# Nanobody changes against a peptidase S9 protein

The starting design was a 122-residue nanobody (VHH) modelled against a peptidase S9 prolyl oligopeptidase catalytic domain-containing protein. The target sequence may represent just one domain.

Target: MRKERIKINIRTEVLHSILYLPELQDPKNENKISYPLVIRINGMPGKSPEEDEQRFARYFTKKSLAYFIYDHQGVRESTGIFSYWDAQSNMEKVIDELVHHPEINSTRIGLLGESFGGAMAFCSAVRDCRIRCLAVRSPVFDTEIIPKNPLFKFFIRALTRNKEMRFPDVDIKEAYAEQTKQFNPDKLAHRLVKPFYLVAGNRDVLFPEHGFHQLFNKVSSEDKKIEIIDGANHNFTDETHFNMMREKIITFFNSNLQS

Starting nanobody: EVQLVESGGGVVQPGGSLRLSCAASGFTFDYYAMYWYRQAAGIERELIASIDSEGDIYYVDSVKGRFTISRDNSENTMYLQMNSLRAEDTGLYYCARVDFPGPGSGSFRDYWGQGTLVTVSS

Backbone model:
């Protein structure tokens, strides 16, 4: 597996990212090979590009899929201040950068999103014609019901104190409500027609199982699948559950990007 | 290894009282928020009370004024004092540790006990 550290410039900010590439099969073959790409969209704060190498990147590259992961603006080594608006809007620039990479097949790009990154990836897949398919893990399915979860206030309080994230000095709950008005999967689901995969657990304390089914049922895609892994929690912290989830996600992208 | 063990469940008449305990081990107890959930038959688990590391307390409306959450950090134990019990309080009561991505933690995680049964019946 090869890796390239990439700095993506967005106005005055710089995103920290890693592009993971398959090993070259034949160093004597000078033909240029371009790979399909999966872009990982983190939640808040999500996994660093370096930490994700052993969890996802190596498994994608073994299937001859390129894998790209970055820190959102305002997270870890990426500069600036975090906002849901910028995290969503910056995805267009990230894709702009990657479609020009000589080893990326720009017609074979998929998104993998988790939690809030699931909502971001969902909304991007609806709006960006360069995205061929979408998989989401434990996604925010409706941004309007999340504040009604009593755990949401504890989650926000923890995030504002997380040293990996930099928030503006504003009411985060109010900012979240404003910034997600146009980026709610529940409102956009009928517009998604691309291949779609949703995987989640039935022991997710943040998101009830019926919400995953509601989102899935609203999706207009002919090629769609939902899987609920029995006993799995929000982040799939049990190793057996995690391995099952990863294998299903990789199978989805291998089927939809390699054909 | 994080371990949470509930105790104090039982059968009680309406209007009665019970005190639940959650014994914690395998972590620095006073650094973490602690939670009580309950699960009635055929219903998803619901948060009923929490107490964080800074002493902030939350209750759902259905238990406010009847239940009191507390913690003894020297004994690594959380408590739930349940007064004026009603039939709808019947269920399996879980203690939980839920980690949010805050200072010193990079990800969301949750840990659960096996639960203790509370039955309120006449």
């Amino acid at each position: 597996m090869r890796k390239e550290r990439i700095k993506i410039n967005i106005r005055t900010e710089v995103l920290h990212s890693i592009l993971y590439l398959p090993e070259l099969q034949d160093p004597k073959n000078e033909n240029k090979i371009s790979y399909p790409l999966v872009i990982r969209i983190n939640g808040m704060p999500g996994k660093s590009p370096e930490e994700d190498e052993q969890r996802f990147a190596r498994y994608f590259t073994k299937k001859s899929l390129a894998y790209f992961i970055y820190d959102h603006q305002g997270v870890r080594e990426s500069t600036g201040i975090f906002s849901y608006w910028d995290a969503q809007s910056n995805m267009e620039k990230v894709i702009d950068e990657l479609v020009h990479h000589p080893e990326i097949n720009s017609t074979r790009i998929g998104l993998l999103g988790e939690s809030f990154g699931g909502a971001m990836a969902f909304c991007s897949a609806v709006r960006d014609c360069r995205i061929r398919c979408l998989a989401v893990r434990s996604p925010v399915f409706d941004t309007e019901i999340i504040p009604k979860n009593p755990l949401f206030k504890f989650f926000i309080r923890a995030l504002t104190r997380n040293k990996e994230m930099r928030f503006p000095d504003v009411d985060i709950k109010e900012a979240y409500a404003e910034q997600t008005k146009q980026f709610n999967p529940d409102k956009l689901a009928h517009r998604l027609v691309k291949p779609f995969y949703l995987v989640a657990g039935n022991r997710d304390v943040l998101f009830p199982e019926h919400g995953f089914h509601q989102l899935f049922n609203k999706v207009s895609s002919e090629d769609k699948k939902i899987e609920i892994i029995d006993g799995a929690n929000h982040n799939f912290t049990d190793e057996t559950h995690f391995n099952m989830m990863r294998e299903k996600i990789i199978t989805f992208f291998n089927s939809n990007l390699q054909s | 290894e994080v371990q949470l063990v509930e105790s104090g469940g039982g059968v009680v008449q309406p209007g009665g009282s019970l005190r639940l305990s959650c014994a914690a081990s395998g972590f620095t107890f006073d650094y973490y928020a602690m939670y009580w959930y309950r699960q009635a038959a055929g219903i998803e688990r619901e948060l009923i009370a929490s107490i964080d590391s800074e002493g902030d307390i939350y209750y759902v409306d259905s238990v406010k004024g009847r239940f009191t959450i507390s913690r003894d950090n020297s004994e690594n134990t959380m408590y739930l004092q349940m007064n004026s019990l009603r039939a709808e309080d019947t269920g399996l009561y879980y203690c939980a540790r839920v980690d949010f991505p805050g200072p010193g933690s990079g990800s969301f995680r949750d840990y659960w006990g096996q639960g203790t049964l509370v039955t309120v019946s006449s």

Numbering runs sequentially along each chain and follows no antibody scheme. All structures were predicted by computer, and all effects were calculated from their interfaces rather than measured.

The nanobody's CDR3 spanned two areas of the target. Its Phe100 and Pro101 lay against a helical, largely hydrophobic patch including target Leu151, Phe154, Phe155 and Leu159, while its Phe108 reached target loop residues Val205, Leu206 and His234. The CDR3 backbone made hydrogen bonds to target Asn162 and Asn235. Beside the helical patch, acidic CDR2 residues formed salt bridges with target Arg157 and Arg161.

Each step changed the best nanobody so far, called the current lead.

## Step 1: Asp99→Glu

The first change lengthened CDR3 Asp99, which had no consistent contact with the target, by one methylene group. Predicted binding was sharply reduced, and the variant could not be placed on the target with confidence. The contacts do not explain this, although the shorter acid may have helped hold the loop in shape. The starting design remained the current lead.

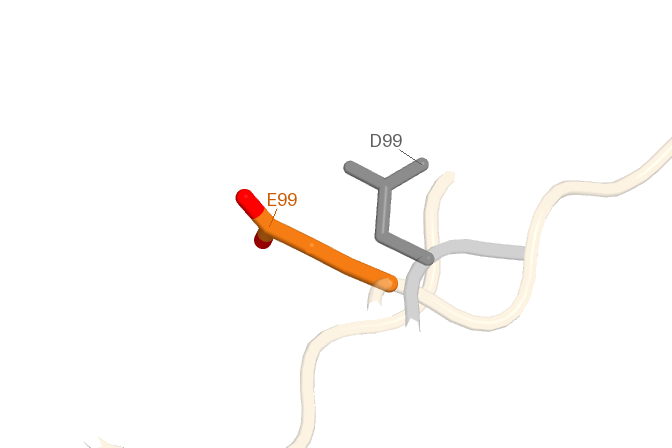
Asp99→Glu, with the old side chain in gray and the new one in orange; target residues, blue in the close-ups, are too distant to appear here. These views use one predicted model apiece and draw its polar contacts as dashes; the description keeps to bonds found in a majority of the models.

## Step 2: Gly102→Gln

Glutamine replaced CDR3 Gly102, whose backbone was hydrogen-bonded to target Asn162. The change was predicted to destabilize the complex severely and was dropped. No reliable binding arrangement emerged. Glycine fits tight spaces and allows unusual backbone angles, so glutamine may have crowded the target or distorted the turn.

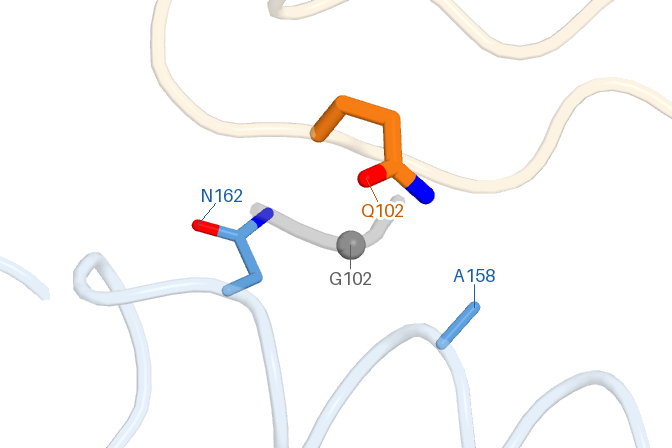
Gly102→Gln beside target Ala158 and Asn162.

## Step 3: Gly104→Pro

Further along CDR3, Gly104 had no lasting target contact and was changed to proline. Predicted binding was greatly improved, and this variant became the current lead.

The proline also stayed clear of the target, and binder Tyr35 lost its contact with target Leu151, so new contacts cannot account for the gain. Proline restricts the backbone, and it may have held this glycine-rich loop closer to its bound shape.

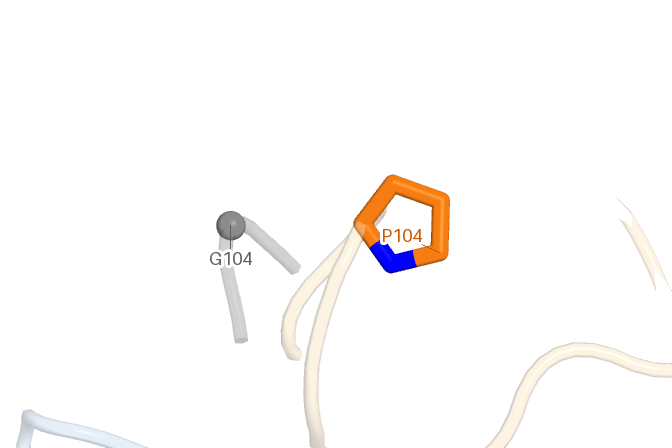
Gly104→Pro, with no target residue near enough to draw.

## Step 4: Gly106→Ala

CDR3 Gly106, which only grazed target Asn162, became alanine. Predicted binding was essentially unchanged, so the current lead kept glycine. The alanine had no regular partner on the target, while binder Glu44 gained a hydrogen bond to the backbone of target Glu209. The loop apparently had room for a methyl group but little use for it.

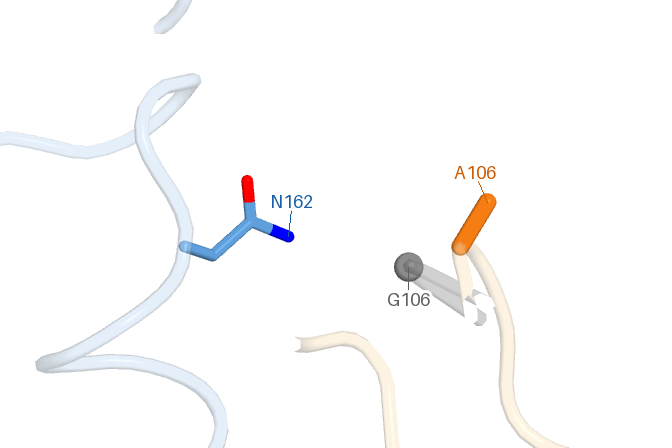
Gly106→Ala near target Asn162.

## Step 5: Phe100→Val

Valine took the place of CDR3 Phe100, whose ring rested against target Leu151, Phe154 and Phe155. The result was a large reduction in predicted binding, and phenylalanine was retained. The variant had no trustworthy placement on the target. Valine is hydrophobic too, but it was probably too short to fill the space that the ring occupied among these side chains.

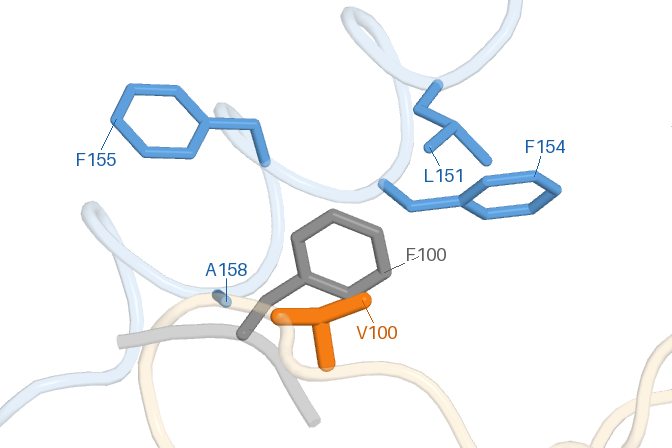
Phe100→Val laid onto the earlier design's pose, with target Leu151, Phe154, Phe155 and Ala158.

## Step 6: Tyr35→Val

In CDR1, Tyr35 lay against target Phe154 and was changed to valine. This was predicted to destabilize the complex strongly, and it was not carried forward.

The nanobody shifted, with Val35 now touching target Leu151. Binder Tyr37 and Glu44 gained hydrogen bonds to the target backbone, and binder Asp52 met target Phe154. However, binder Tyr58 parted from target Lys153, binder Phe100 left target Leu151, and binder Pro101 lost its backbone hydrogen bond to target Asn162. The tyrosine ring likely helped seat the nanobody on the helical patch, and the new contacts appeared to be a poor substitute.

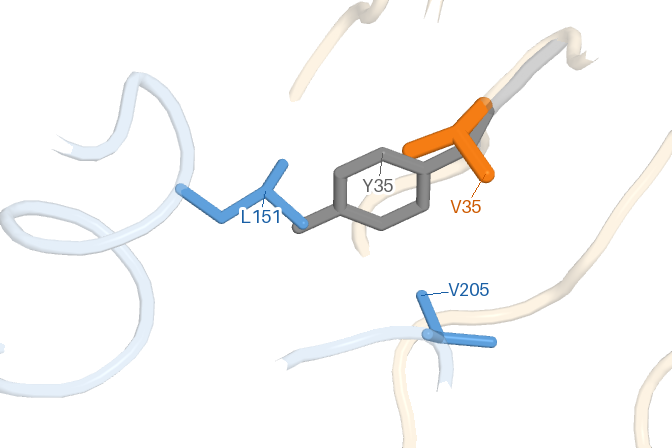
Tyr35→Val with target Leu151 and Val205, the old binder laid onto the new pose.

## Step 7: Val98→Ile

Val98, near the base of CDR3, made no persistent target contact and was enlarged to isoleucine. Predicted binding improved, and the change joined Pro104 in the current lead. Ile98 reached target Val205, which binder Phe108 and Trp112 also touched. The extra carbon probably extended this hydrophobic cluster while preserving the branched shape of the original residue.

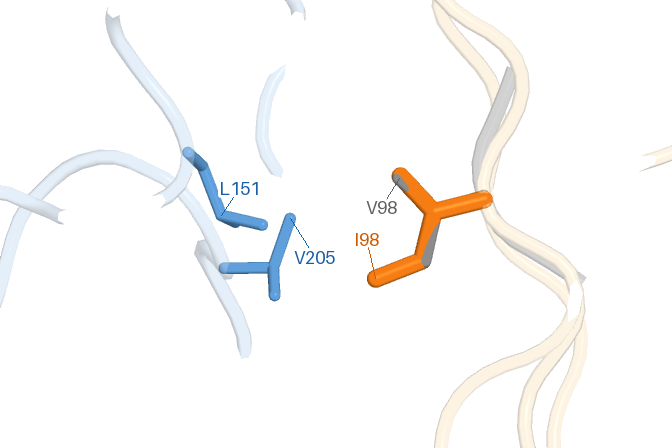
Val98→Ile with target Leu151 and Val205.

## Step 8: Phe108→Pro

Proline replaced CDR3 Phe108, which nestled among target Phe155, Val205, Leu206 and His234 and made a backbone hydrogen bond to target Asn235. Predicted binding was greatly reduced, so the change was discarded.

The prediction gave no dependable pose. Proline removes the aromatic ring, lacks a backbone NH and constrains the chain. Any of these could have mattered at a position that linked the target's helical patch to its loops.

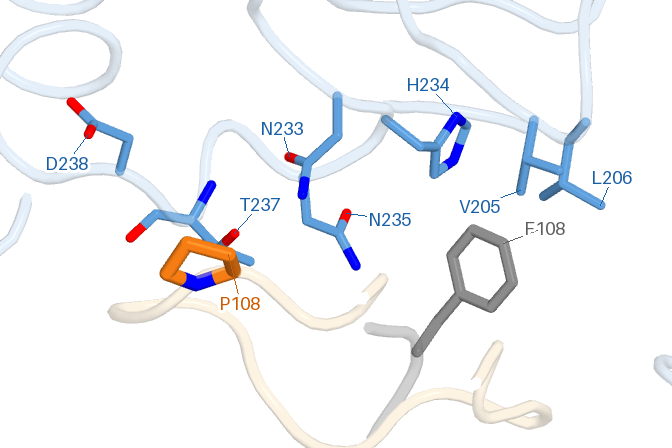
Phe108→Pro laid onto the earlier design's pose, with target residues including Val205, Leu206, His234 and Asn235.

## Step 9: Ser107→Gly

CDR3 Ser107 had no sustained contact with the target and was trimmed to glycine. This left predicted binding about the same, and serine stayed in the current lead. Glycine did not engage the target either, although binder Leu47 picked up a contact with target Leu151. The serine side chain seemed to contribute little.

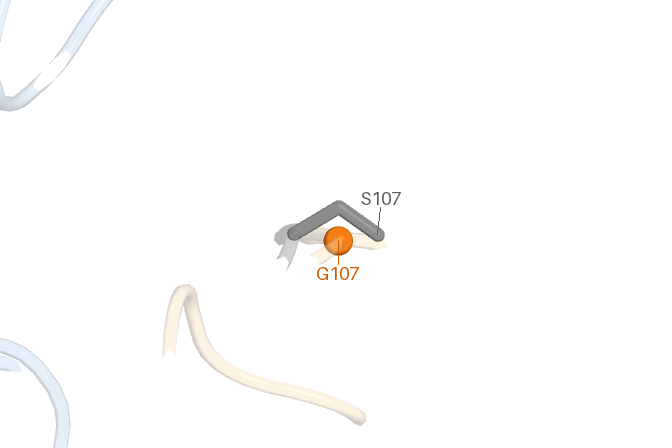
Ser107→Gly, with no target residue within drawing distance.

## Step 10: Tyr58→Phe

This change removed the hydroxyl from CDR2 Tyr58, which sat against target Pro150 and Phe154. It was predicted neither to stabilize nor to destabilize the complex appreciably, and was not adopted. Phenylalanine kept those contacts and added target Lys153, while binder Asp52 lost its salt bridge to target Arg157. The ring shared by both residues probably did most of the work here.

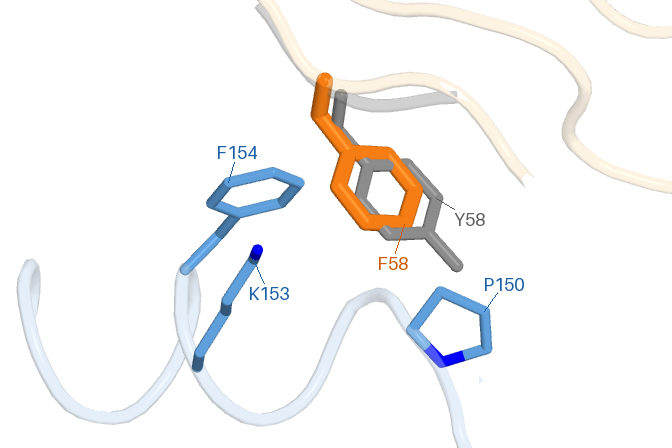
Tyr58→Phe with target Pro150, Lys153 and Phe154.

## Step 11: Glu54→Asp

CDR2 Glu54, which formed a salt bridge with target Arg157 in the current lead, was shortened to aspartate. Predicted binding hardly moved, and glutamate was kept. The shorter acid only brushed the arginine. That salt bridge may have been worth little, as is common for charge pairs exposed to water.

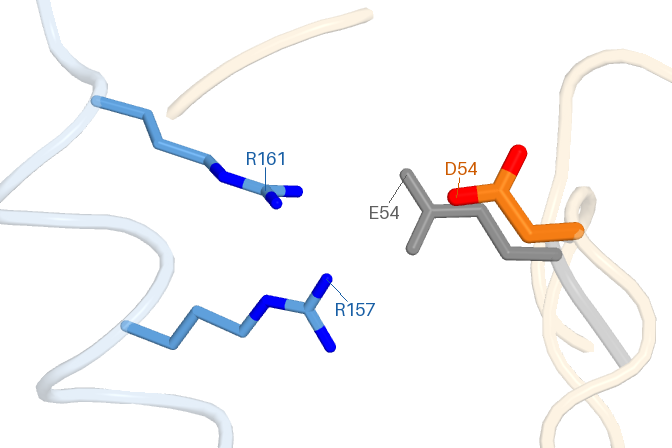
Glu54→Asp with target Arg157 and Arg161.

## Step 12: Arg109→Glu

Glutamate reversed the charge of CDR3 Arg109, which leaned on target Thr237. With predicted binding practically unchanged, the current lead stayed as it was. Glu109 touched the same threonine. Elsewhere, binder Leu47 gained a contact with target Leu151, and the salt bridge from binder Asp52 to target Arg157 disappeared. Packing against a neutral threonine seemed indifferent to the sign of the charge.

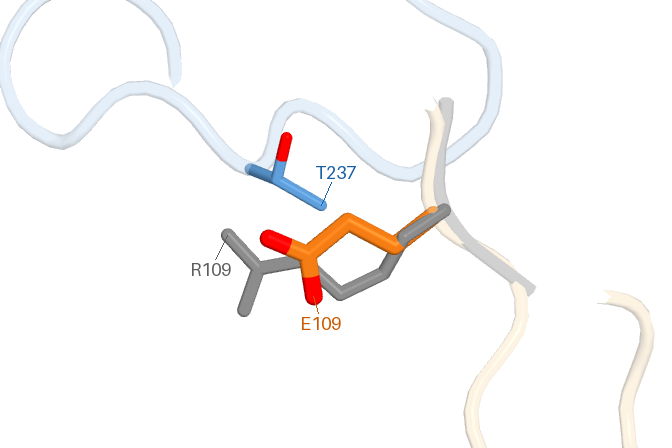
Arg109→Glu beside target Thr237.

## Step 13: Ser105→Tyr

CDR3 Ser105 had no stable target contact in the current lead and was changed to tyrosine. The prediction was a strongly destabilized complex, so serine was retained.

The tyrosine found no consistent partner, while binder Ile98 gained a contact with target Leu151 and binder Phe100 with target Ala158. These contacts do not explain the loss. One possibility is that the bulky ring disturbed the loop's preferred shape.

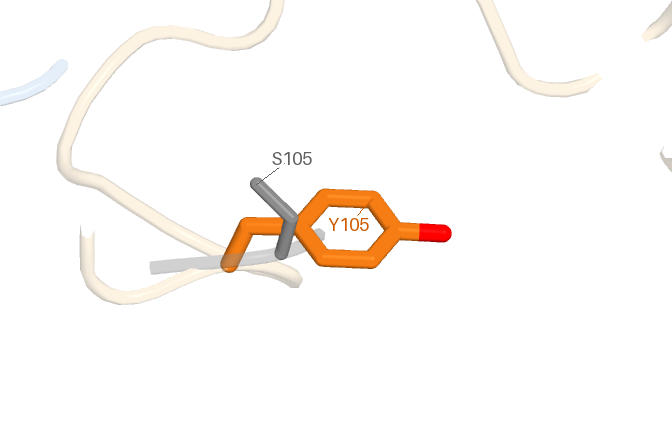
Ser105→Tyr, with no target residue close enough to show.

## Step 14: Asp110→Thr

Threonine replaced CDR3 Asp110, which was hydrogen-bonded to target Asn233. Predicted binding was reduced, and the change was set aside.

Thr110 rested on target Val205 and no longer made that hydrogen bond, and binder Pro101 lost touch with target Pro45. Binder Glu44 gained contact with target Pro208 and a hydrogen bond to the backbone of target His210, while binder Leu47 met target Leu151. Despite these additions, a carboxylate accepting a hydrogen bond from the asparagine seemed to suit the site better.

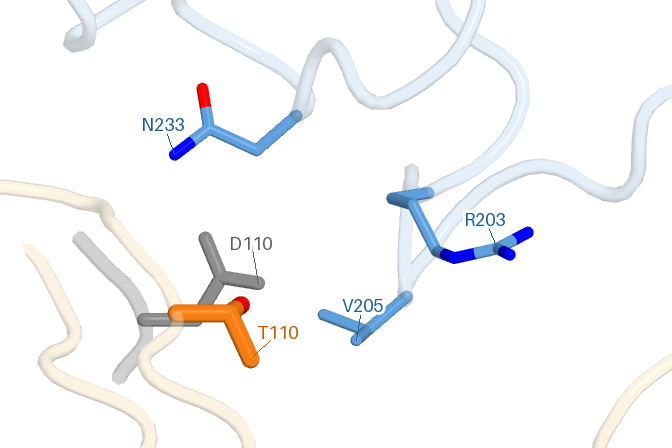
Asp110→Thr with target Arg203, Val205 and Asn233.

## The resulting design

The best design overall was Val98→Ile/Gly104→Pro. Its predicted binding was greatly improved over the start, and its interface was modelled with confidence.

Final nanobody: EVQLVESGGGVVQPGGSLRLSCAASGFTFDYYAMYWYRQAAGIERELIASIDSEGDIYYVDSVKGRFTISRDNSENTMYLQMNSLRAEDTGLYYCARIDFPGPPSGSFRDYWGQGTLVTVSS

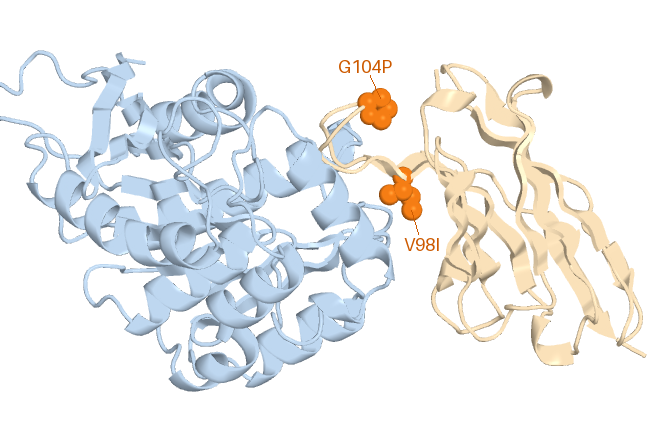
The final complex, with the target in pale blue, the nanobody in pale orange, and the Val98→Ile/Gly104→Pro side chains as orange spheres.

## What this target wants from a binder

The predictions favored aromatic side chains at binder positions 35, 100 and 108. Tyr35 and Phe100 covered the helical patch around target Phe154, and Phe108 reached across to the loops around target Val205 and His234. Isoleucine was preferred to valine at binder position 98, where it could reach target Val205. Aspartate was preferred to threonine at binder position 110, facing target Asn233, and the backbones of binder Pro101 and Phe108 supplied further hydrogen bonds to target asparagines.

CDR3 shape appeared to matter even away from direct contacts. The predictions favored proline at position 104 together with the original Asp99, Gly102 and Ser105. Binder positions 54, 58, 106, 107 and 109 each tolerated the one alternative tried, without a clear gain.

On these predictions, the changes to avoid were trading the aromatic rings at binder positions 35, 100 and 108 for smaller residues, replacing the acid at 110 with threonine, and enlarging the side chains at 99, 102 or 105.